# Minibinder design against the Naegleria glycine cleavage system H protein

Target, glycine cleavage system H protein from Naegleria (possibly one domain of it): MFSLARITKNTSRNFRQLQSLNFVQRQSYATVKYSKDHEWVRFESGKQAVVGISEEAQSKLGEIVHVALSVKVGDVIQASSVIGEVESVKSVSEVYSPVSGKITAVNAVLNDNPGVVNESAEADGWMIKLEFEQEAEELMSKDAYQKYCEEQEH

Starting binder, 80 residues: SLEAEAERLLDYIERDDEAAYEEFPFLAEALRDGPGLSPEERYARFLRFAFSQPGPYMRRLARAALRVAERRREERRRRQ

The two are predicted to dock like this:
Amino acid sequence: MFSLARITKNTSRNFRQLQSLNFVQRQSYATVKYSKDHEWVRFESGKQAVVGISEEAQSKLGEIVHVALSVKVGDVIQASSVIGEVESVKSVSEVYSPVSGKITAVNAVLNDNPGVVNESAEADGWMIKLEFEQEAEELMSKDAYQKYCEEQEH
Amino acid sequence: SLEAEAERLLDYIERDDEAAYEEFPFLAEALRDGPGLSPEERYARFLRFAFSQPGPYMRRLARAALRVAERRREERRRRQ
């Protein structure tokens, strides 16, 4: 077991290497950011990013009856471009990508089972995967996004 | 008009009116699992069917139905 103080005192090269490995794992494995339009992006290994709509979005939309994705594998998209629409019993909402890049997958399950977005918006309800290049501006951490949503309620 | 069609469609869905199948024959397929559906379930099935169709008419009818349903929800909330 090592403490941060001991690592810092003993070797700066090993500390930098440990920090680099820990940072890369956390960035590629656990990092999720949110847009003001209620999309999420999860950054995964190999420059892969996964995009969908948030739990807040699916809750406000109600029962989702159709998802119409307007992008295909191989398309190159810009951040903040429209990737599709979600149709619910209440409304139709456009979905915007929080990142730029090249589309590597679209979730074909949503064609026949749009309700997966209601049940599992931030996991099985993903919409596109891409080899990401750049984030949209003003993406929020989960904590910042939750605060943003609370401010929207009045 | 499309709004007028949507009004009649929603009335039929609410009442489960058999006259609906003469004016809107597509409801036979959209509501195939029929017996025991609530008005809310019938409405959701109509929307799912309509948004899945390739032509513009069914999608435009679904969008009109969304607008009419929104207005009806607003009216009900004002009465409460």

Every structure and every binding outcome on this page is computed from predicted interface quality, and no experiment stands behind any of them.

## 1. E70H

The first mutation swaps an acidic side chain for histidine on helix 5 of the binder. In the parent, here the starting design, E70 has no lasting contact with the target.

Computed for E70H: much weaker predicted binding to the target. The parent stays as it is.

The model no longer settles on a clear placement for the binder, so there are no new contacts to read. With E70 touching nothing steadily, the contacts don't explain so large a drop.

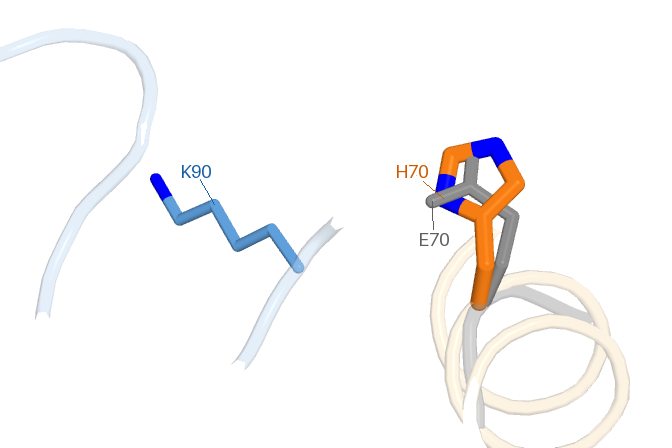
Close-up of E70H, laid onto the earlier design's pose, with the old side chain in gray, the new one in orange and the target's K90 in blue. These views use one predicted model apiece and draw its polar contacts as dashes; the text follows the consensus of the predictions, so the two can differ.

## 2. R48K

R48 is on the binder's helix 4. It forms a salt bridge with the target's E63 and lies against the target's V65. Lysine keeps the positive charge but has a different shape.

So, the R48K variant versus the parent: the variant is predicted to bind weaker. R48 stays.

No dependable contacts can be read for K48. Since the charge is unchanged, simple charge loss can't be the reason, and the contacts offer no other.

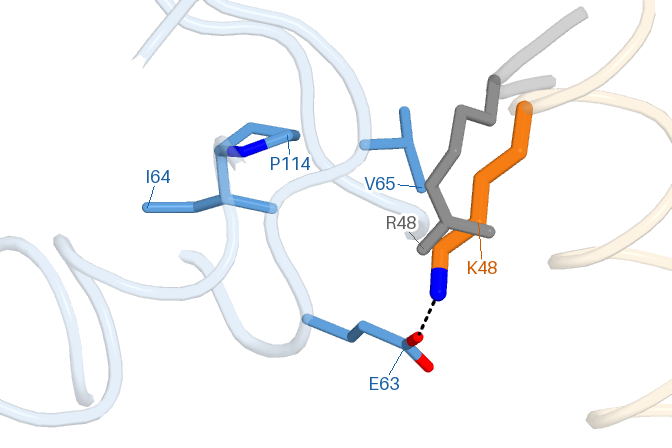
Close-up of R48K with the target's E63, I64, V65 and P114.

## 3. Y43L

Y43, also on helix 4, lies against the target's V89, and its side chain hydrogen-bonds to the backbone of that same residue. Leucine is still hydrophobic, but it has neither the aromatic ring nor the hydroxyl.

The Y43L variant of this binder is predicted to be a far weaker binder than the parent, which is kept.

The model loses its grip on how the two proteins fit together. A likely reason is the loss of the ring, the hydroxyl or both; this round can't say which.

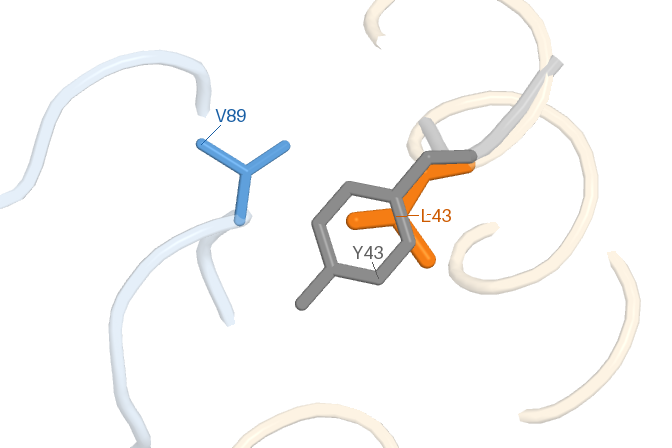
Close-up of Y43L, laid onto the earlier design's pose, with the target's V89.

## 4. R48I + R59V + R63M + E70R

This round changes four charged residues of the binder. R48 pairs with the target's E63 and rests on V65. On helix 5, R59 pairs with the target's E87, while R63 pairs with E85 and lies against V92. E70 has no steady contact.

Computed for R48I + R59V + R63M + E70R: much weaker predicted binding to the target. None of the four is carried forward.

The predicted complex is too uncertain to give contacts. Three positive side chains that faced target acids are now neutral, which probably hurts, though the round can't divide the blame.

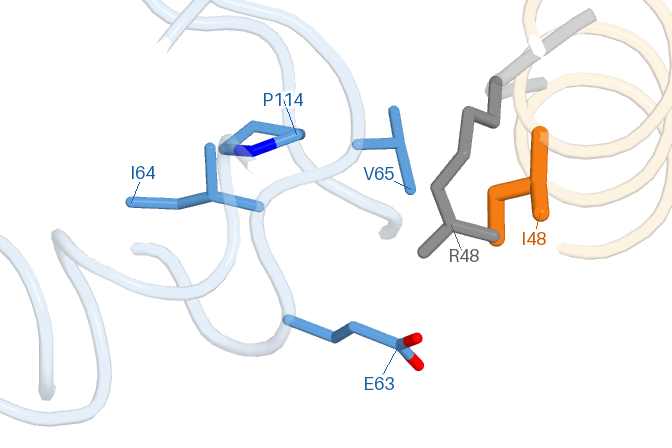
Close-up of R48I with the target's E63, I64, V65 and P114.

## 5. A44S + L47F + L66N + R73K

Two of these mutations are on helix 4 and two on helix 5. L47 covers the target's V65 and V89, and L66 lies over V89, K90 and S91. A44 only grazes E63, V65 and V89, and R73 only grazes V89 and K90.

So, the A44S + L47F + L66N + R73K variant versus the parent: the variant is predicted to bind far weaker. The parent is unchanged.

Nothing reliable can be said about where the new side chains sit. One plausible factor is L66N, which puts a polar group where a greasy one had covered V89, but four changes came together.

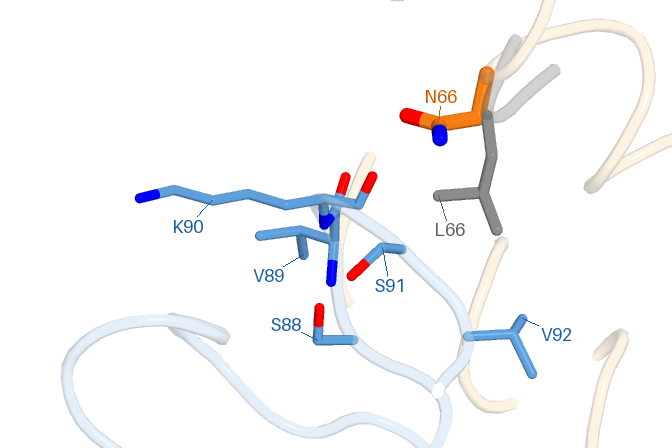
Close-up of L66N, laid onto the earlier design's pose, with the target's S88, V89, K90, S91 and V92.

## 6. L47N + R59Q + E70R

L47 lies on the target's V65 and V89, R59 forms a salt bridge with the target's E87, and E70 makes no steady contact. The new residues are polar and neutral at 47 and 59, and positive at 70.

The L47N + R59Q + E70R variant of this binder is predicted to be a far weaker binder than the parent. All three mutations are dropped.

The model gives no trustworthy arrangement for the complex. Asparagine is a poor match for two valines, and glutamine can't replace a charge opposite E87, so either could contribute.

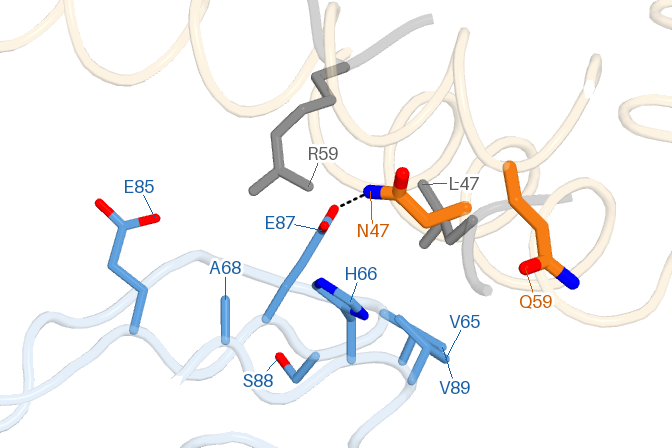
Close-up of L47N and R59Q with the target's V65, H66, A68, E85, E87, S88 and V89.

## 7. Y43F + A44V + R63K

These are three conservative swaps. Y43 lies against the target's V89 and hydrogen-bonds to its backbone; phenylalanine keeps the ring without the hydroxyl. A44 grazes E63, V65 and V89, and valine is larger. R63 pairs with E85 and lies on V92, and lysine keeps its charge.

Computed for Y43F + A44V + R63K: much weaker predicted binding to the target. The parent still has Y43, A44 and R63.

The interface can't be read with any confidence. The missing hydroxyl might matter, but the contacts don't show why such mild changes together should cost so much.

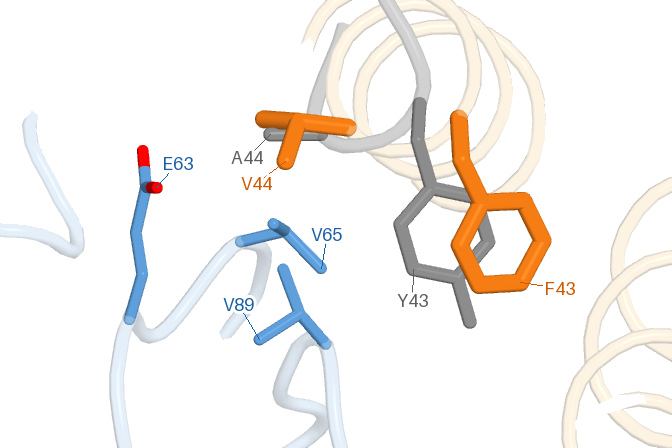
Close-up of A44V and Y43F with the target's E63, V65 and V89.

## 8. R63Y

This round tests position 63 alone. R63, on helix 5, forms a salt bridge with the target's E85 and lies against V92. Tyrosine brings an aromatic ring but no positive charge.

So, the R63Y variant versus the parent: the variant is predicted to bind weaker. R63 is retained.

No firm contacts come out of the prediction for Y63. The likely cost is the lost charge opposite E85, which a neutral ring can't replace.

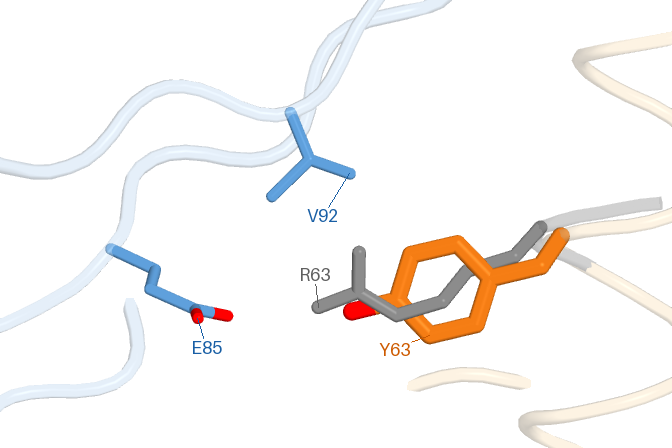
Close-up of R63Y with the target's E85 and V92.

## 9. A44G + L66R + E70D + R73M

L66 covers the target's V89, K90 and S91. A44 and R73 make only light contact, A44 with E63, V65 and V89, and R73 with V89 and K90. E70 has no steady contact, and aspartate keeps its negative charge.

The A44G + L66R + E70D + R73M variant of this binder is predicted to be a far weaker binder than the parent, so the parent carries on unaltered.

The modelled complex is again poorly defined. L66R brings a positive charge close to the target's K90, also positive, and that repulsion may be part of the problem.

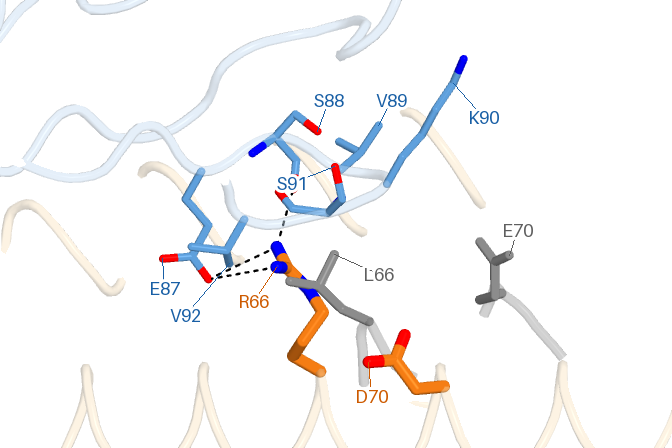
Close-up of L66R and E70D with the target's E87, S88, V89, K90, S91 and V92.

## 10. R48F

R48 bridges to the target's E63 and lies on V65. Phenylalanine could still offer V65 a hydrophobic surface, but it has no charge for E63.

Computed for R48F: much weaker predicted binding to the target. R48 remains in the parent.

F48 has no position the model is sure of. The lost charge opposite E63 is the simplest explanation.

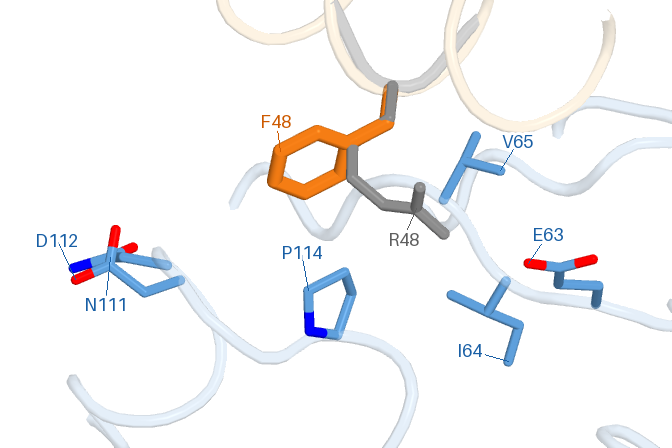
Close-up of R48F, laid onto the earlier design's pose, with the target's E63, I64, V65, N111, D112 and P114.

## 11. Y43F + R48Q + F51L + S52N

All four mutations are on helix 4. Y43 lies on the target's V89 and hydrogen-bonds to its backbone, R48 pairs with E63 and rests on V65, F51 covers H66, E87 and V92, and S52 just brushes H66.

So, the Y43F + R48Q + F51L + S52N variant versus the parent: the variant is predicted to bind far weaker. The parent stands.

No settled interface emerges. R48Q removes the charge facing E63 and F51L removes an aromatic ring, and both are reasonable suspects that this round can't separate.

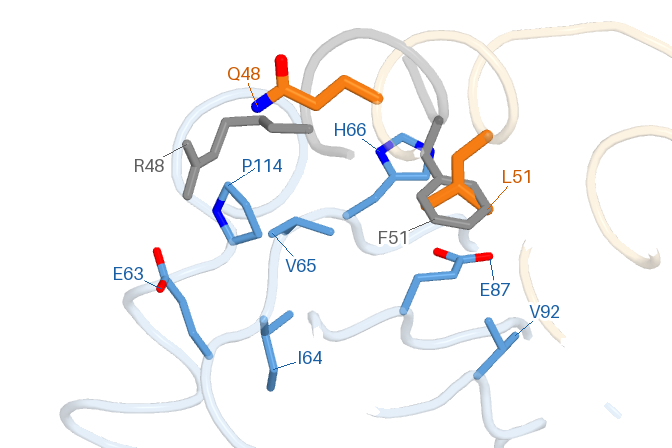
Close-up of F51L and R48Q with the target's E63, I64, V65, H66, E87, V92 and P114.

## 12. A44V + R48K + L66I

A44 lightly touches the target's E63, V65 and V89. R48 pairs with E63 and lies on V65. L66 covers V89, K90 and S91, and isoleucine is a hydrophobic residue of similar size.

The A44V + R48K + L66I variant of this binder is predicted to be a stronger binder than the parent. All three mutations are carried forward.

V44 now lies against E63, K48 keeps both of R48's contacts, and I66 still covers K90 and S91. Elsewhere, the binder's R63 adds a salt bridge with the target's E87. The larger side chain at 44 may help, but the credit belongs to the set.

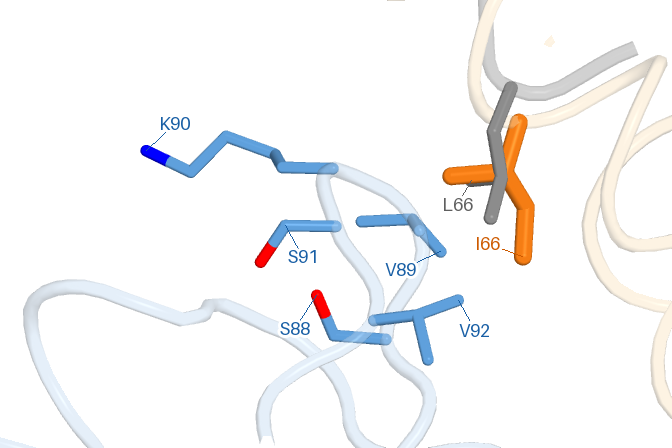
Close-up of L66I with the target's S88, V89, K90, S91 and V92.

## 13. V44A

This round returns position 44 to alanine and leaves K48 and I66 in place. In the new parent, V44 lies against the target's E63.

Computed for V44A: weaker predicted binding to the target. V44 stays.

A44 only skims E63 and V89. Alanine is smaller and covers less of the target, which probably accounts for the drop. The comparison isolates valine's benefit in this background.

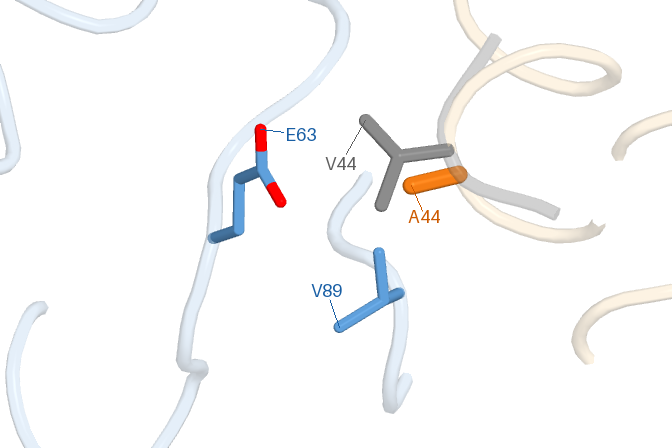
Close-up of V44A with the target's E63 and V89.

## 14. R73Q

In the current parent, R73 on helix 5 does more than it did at the start: its side chain hydrogen-bonds to the backbone of the target's V89 and lies against K90. Glutamine is polar but shorter and uncharged.

So, the R73Q variant versus the parent: the variant is predicted to bind weaker. R73 is kept.

Q73 makes no lasting contact with the target. The shorter side chain probably can't reach what arginine reached.

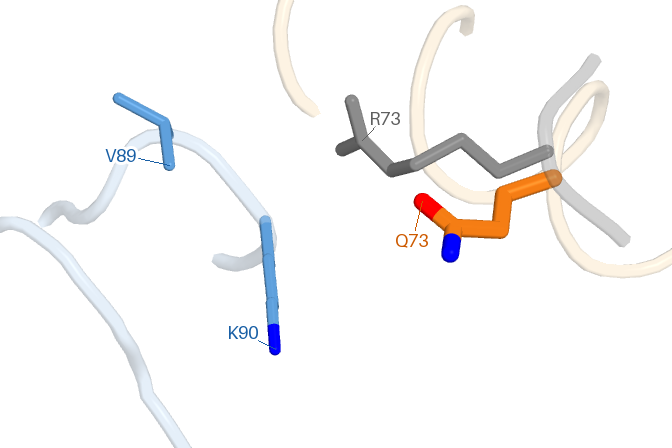
Close-up of R73Q with the target's V89 and K90.

## 15. F51D + R63H + E70I

F51 covers the target's V65, H66 and E87. R63 pairs with both E85 and E87 and lies on V92. E70 just brushes K90.

The F51D + R63H + E70I variant of this binder is predicted to be a far weaker binder than the parent. None of these mutations is kept.

The model can't place the complex with confidence. F51D is a likely contributor, since it replaces a large hydrophobic ring with a negative charge near E87, but the three changes aren't separated.

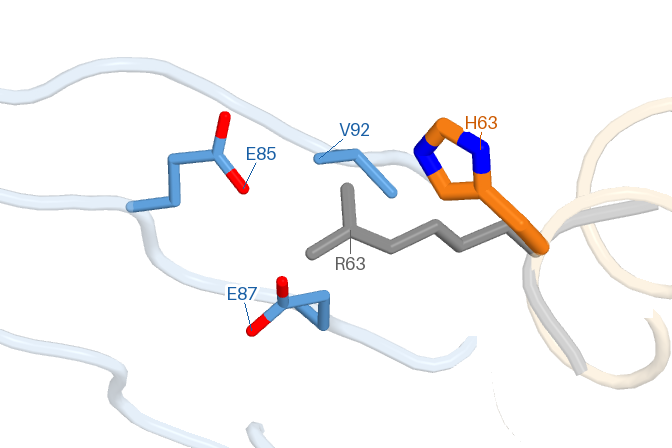
Close-up of R63H, laid onto the earlier design's pose, with the target's E85, E87 and V92.

## 16. R63K

Here lysine is tried alone at position 63, in the parent that has V44, K48 and I66. R63 holds salt bridges with the target's E85 and E87 and lies against V92.

Computed for R63K: tighter predicted binding to the target. K63 joins the parent.

K63 keeps the salt bridge with E85 and lies against E87 and V92. The positive charge is preserved, but the salt bridge with E87 is gone, so the contacts don't explain the gain.

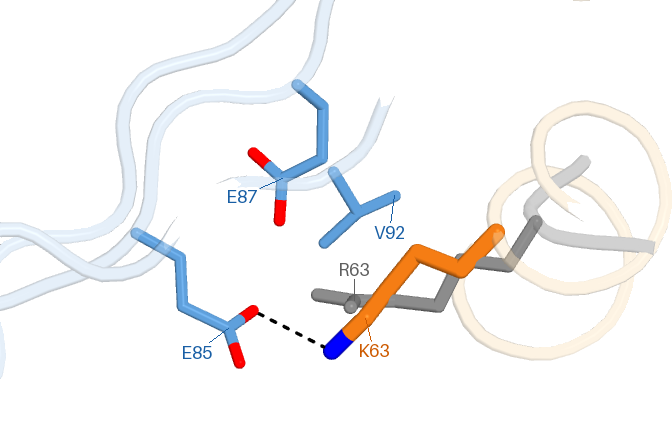
Close-up of R63K with the target's E85, E87 and V92.

## 17. L31Y + D33G + P35E + Y43F

L31 on helix 3 and D33 and P35 in a loop have no steady contact with the target. Y43 lies on V89 and hydrogen-bonds to its backbone.

So, the L31Y + D33G + P35E + Y43F variant versus the parent: the variant is predicted to bind tighter. All four mutations are carried forward.

F43 still lies on V89 without the hydrogen bond, and the three other new residues touch nothing steadily. Around them, R73 hydrogen-bonds to V89's backbone, while K48 loses its salt bridge with E63. The ring at 43 seems able to serve without its hydroxyl here, but the contacts don't show which mutation brings the gain.

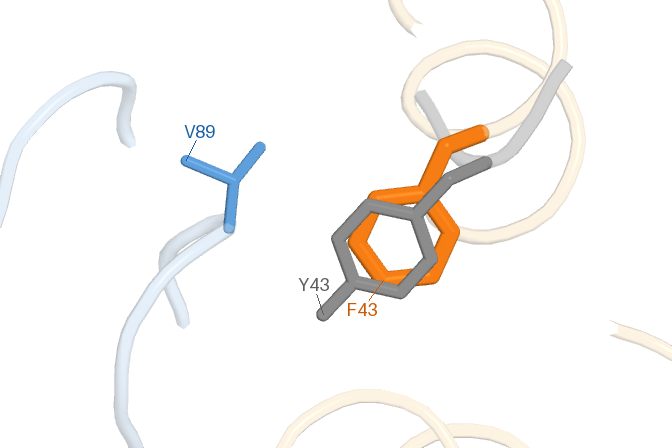
Close-up of Y43F with the target's V89.

## 18. K63D

K63 forms a salt bridge with the target's E85 and lies against V92. Aspartate reverses the charge.

The K63D variant of this binder is predicted to be a far weaker binder than the parent, and K63 stays.

The model finds no convincing placement. A negative side chain facing E85, with E87 close by, would be expected to repel the target.

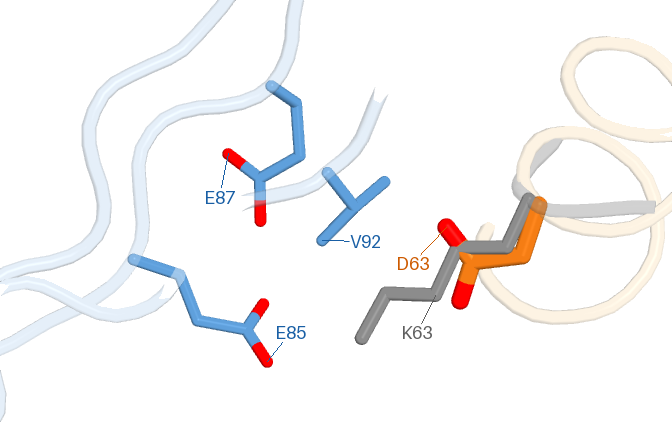
Close-up of K63D, laid onto the earlier design's pose, with the target's E85, E87 and V92.

## The best design

The overall best is the design from round 17, predicted to bind far better than the starting one. It combines L31Y, D33G, P35E, Y43F, A44V, R48K, R63K and L66I.

Final binder: SLEAEAERLLDYIERDDEAAYEEFPFLAEAYRGGEGLSPEERFVRFLKFAFSQPGPYMRRLAKAAIRVAERRREERRRRQ

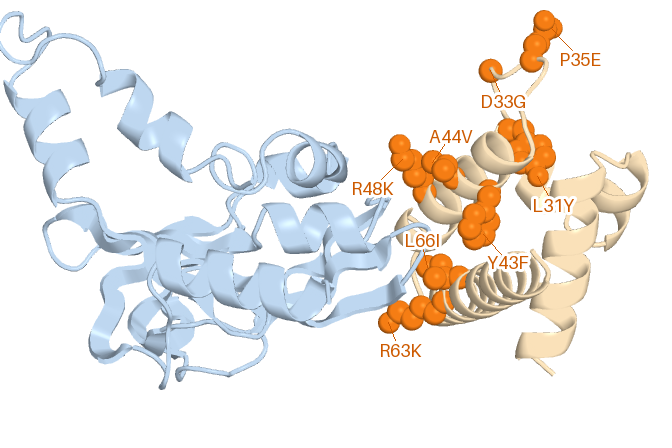
The whole final complex, with the target in pale blue, the binder in pale orange and the side chains that differ from the start as orange spheres.

## What this target wants from a binder

The predictions favor two neighboring helices that combine hydrophobic cover with positive charge. On helix 4, position 43 favors an aromatic ring against the target's V89; leucine does badly there, while phenylalanine is accepted in the final background. Position 44 favors valine over alanine beside E63. Positions 47 and 51 hold leucine and phenylalanine over V65 and its neighbors. Polar or acidic replacements there appear only in losing groups, so their individual cost is uncertain.

Position 48 favors a positive residue near E63 and V65. Lysine is predicted to be weaker than arginine in the starting design, yet it belongs to the improved set.

On helix 5, position 63 most clearly needs a positive charge facing E85. Tyrosine and aspartate both lose alone, and lysine gains in the later background. Position 66 suits leucine or isoleucine near K90 and S91, and position 73 favors arginine, which reaches V89's backbone. E70 is best left alone, though the contacts don't say why.

The main things to avoid are acids facing E85 and E87, and neutral residues where a positive charge meets a target acid. Background matters too: Y43F, A44V and R63K fail together in the starting design, yet all three are in the best one. A mutation that fails once may deserve another try after its neighbors change.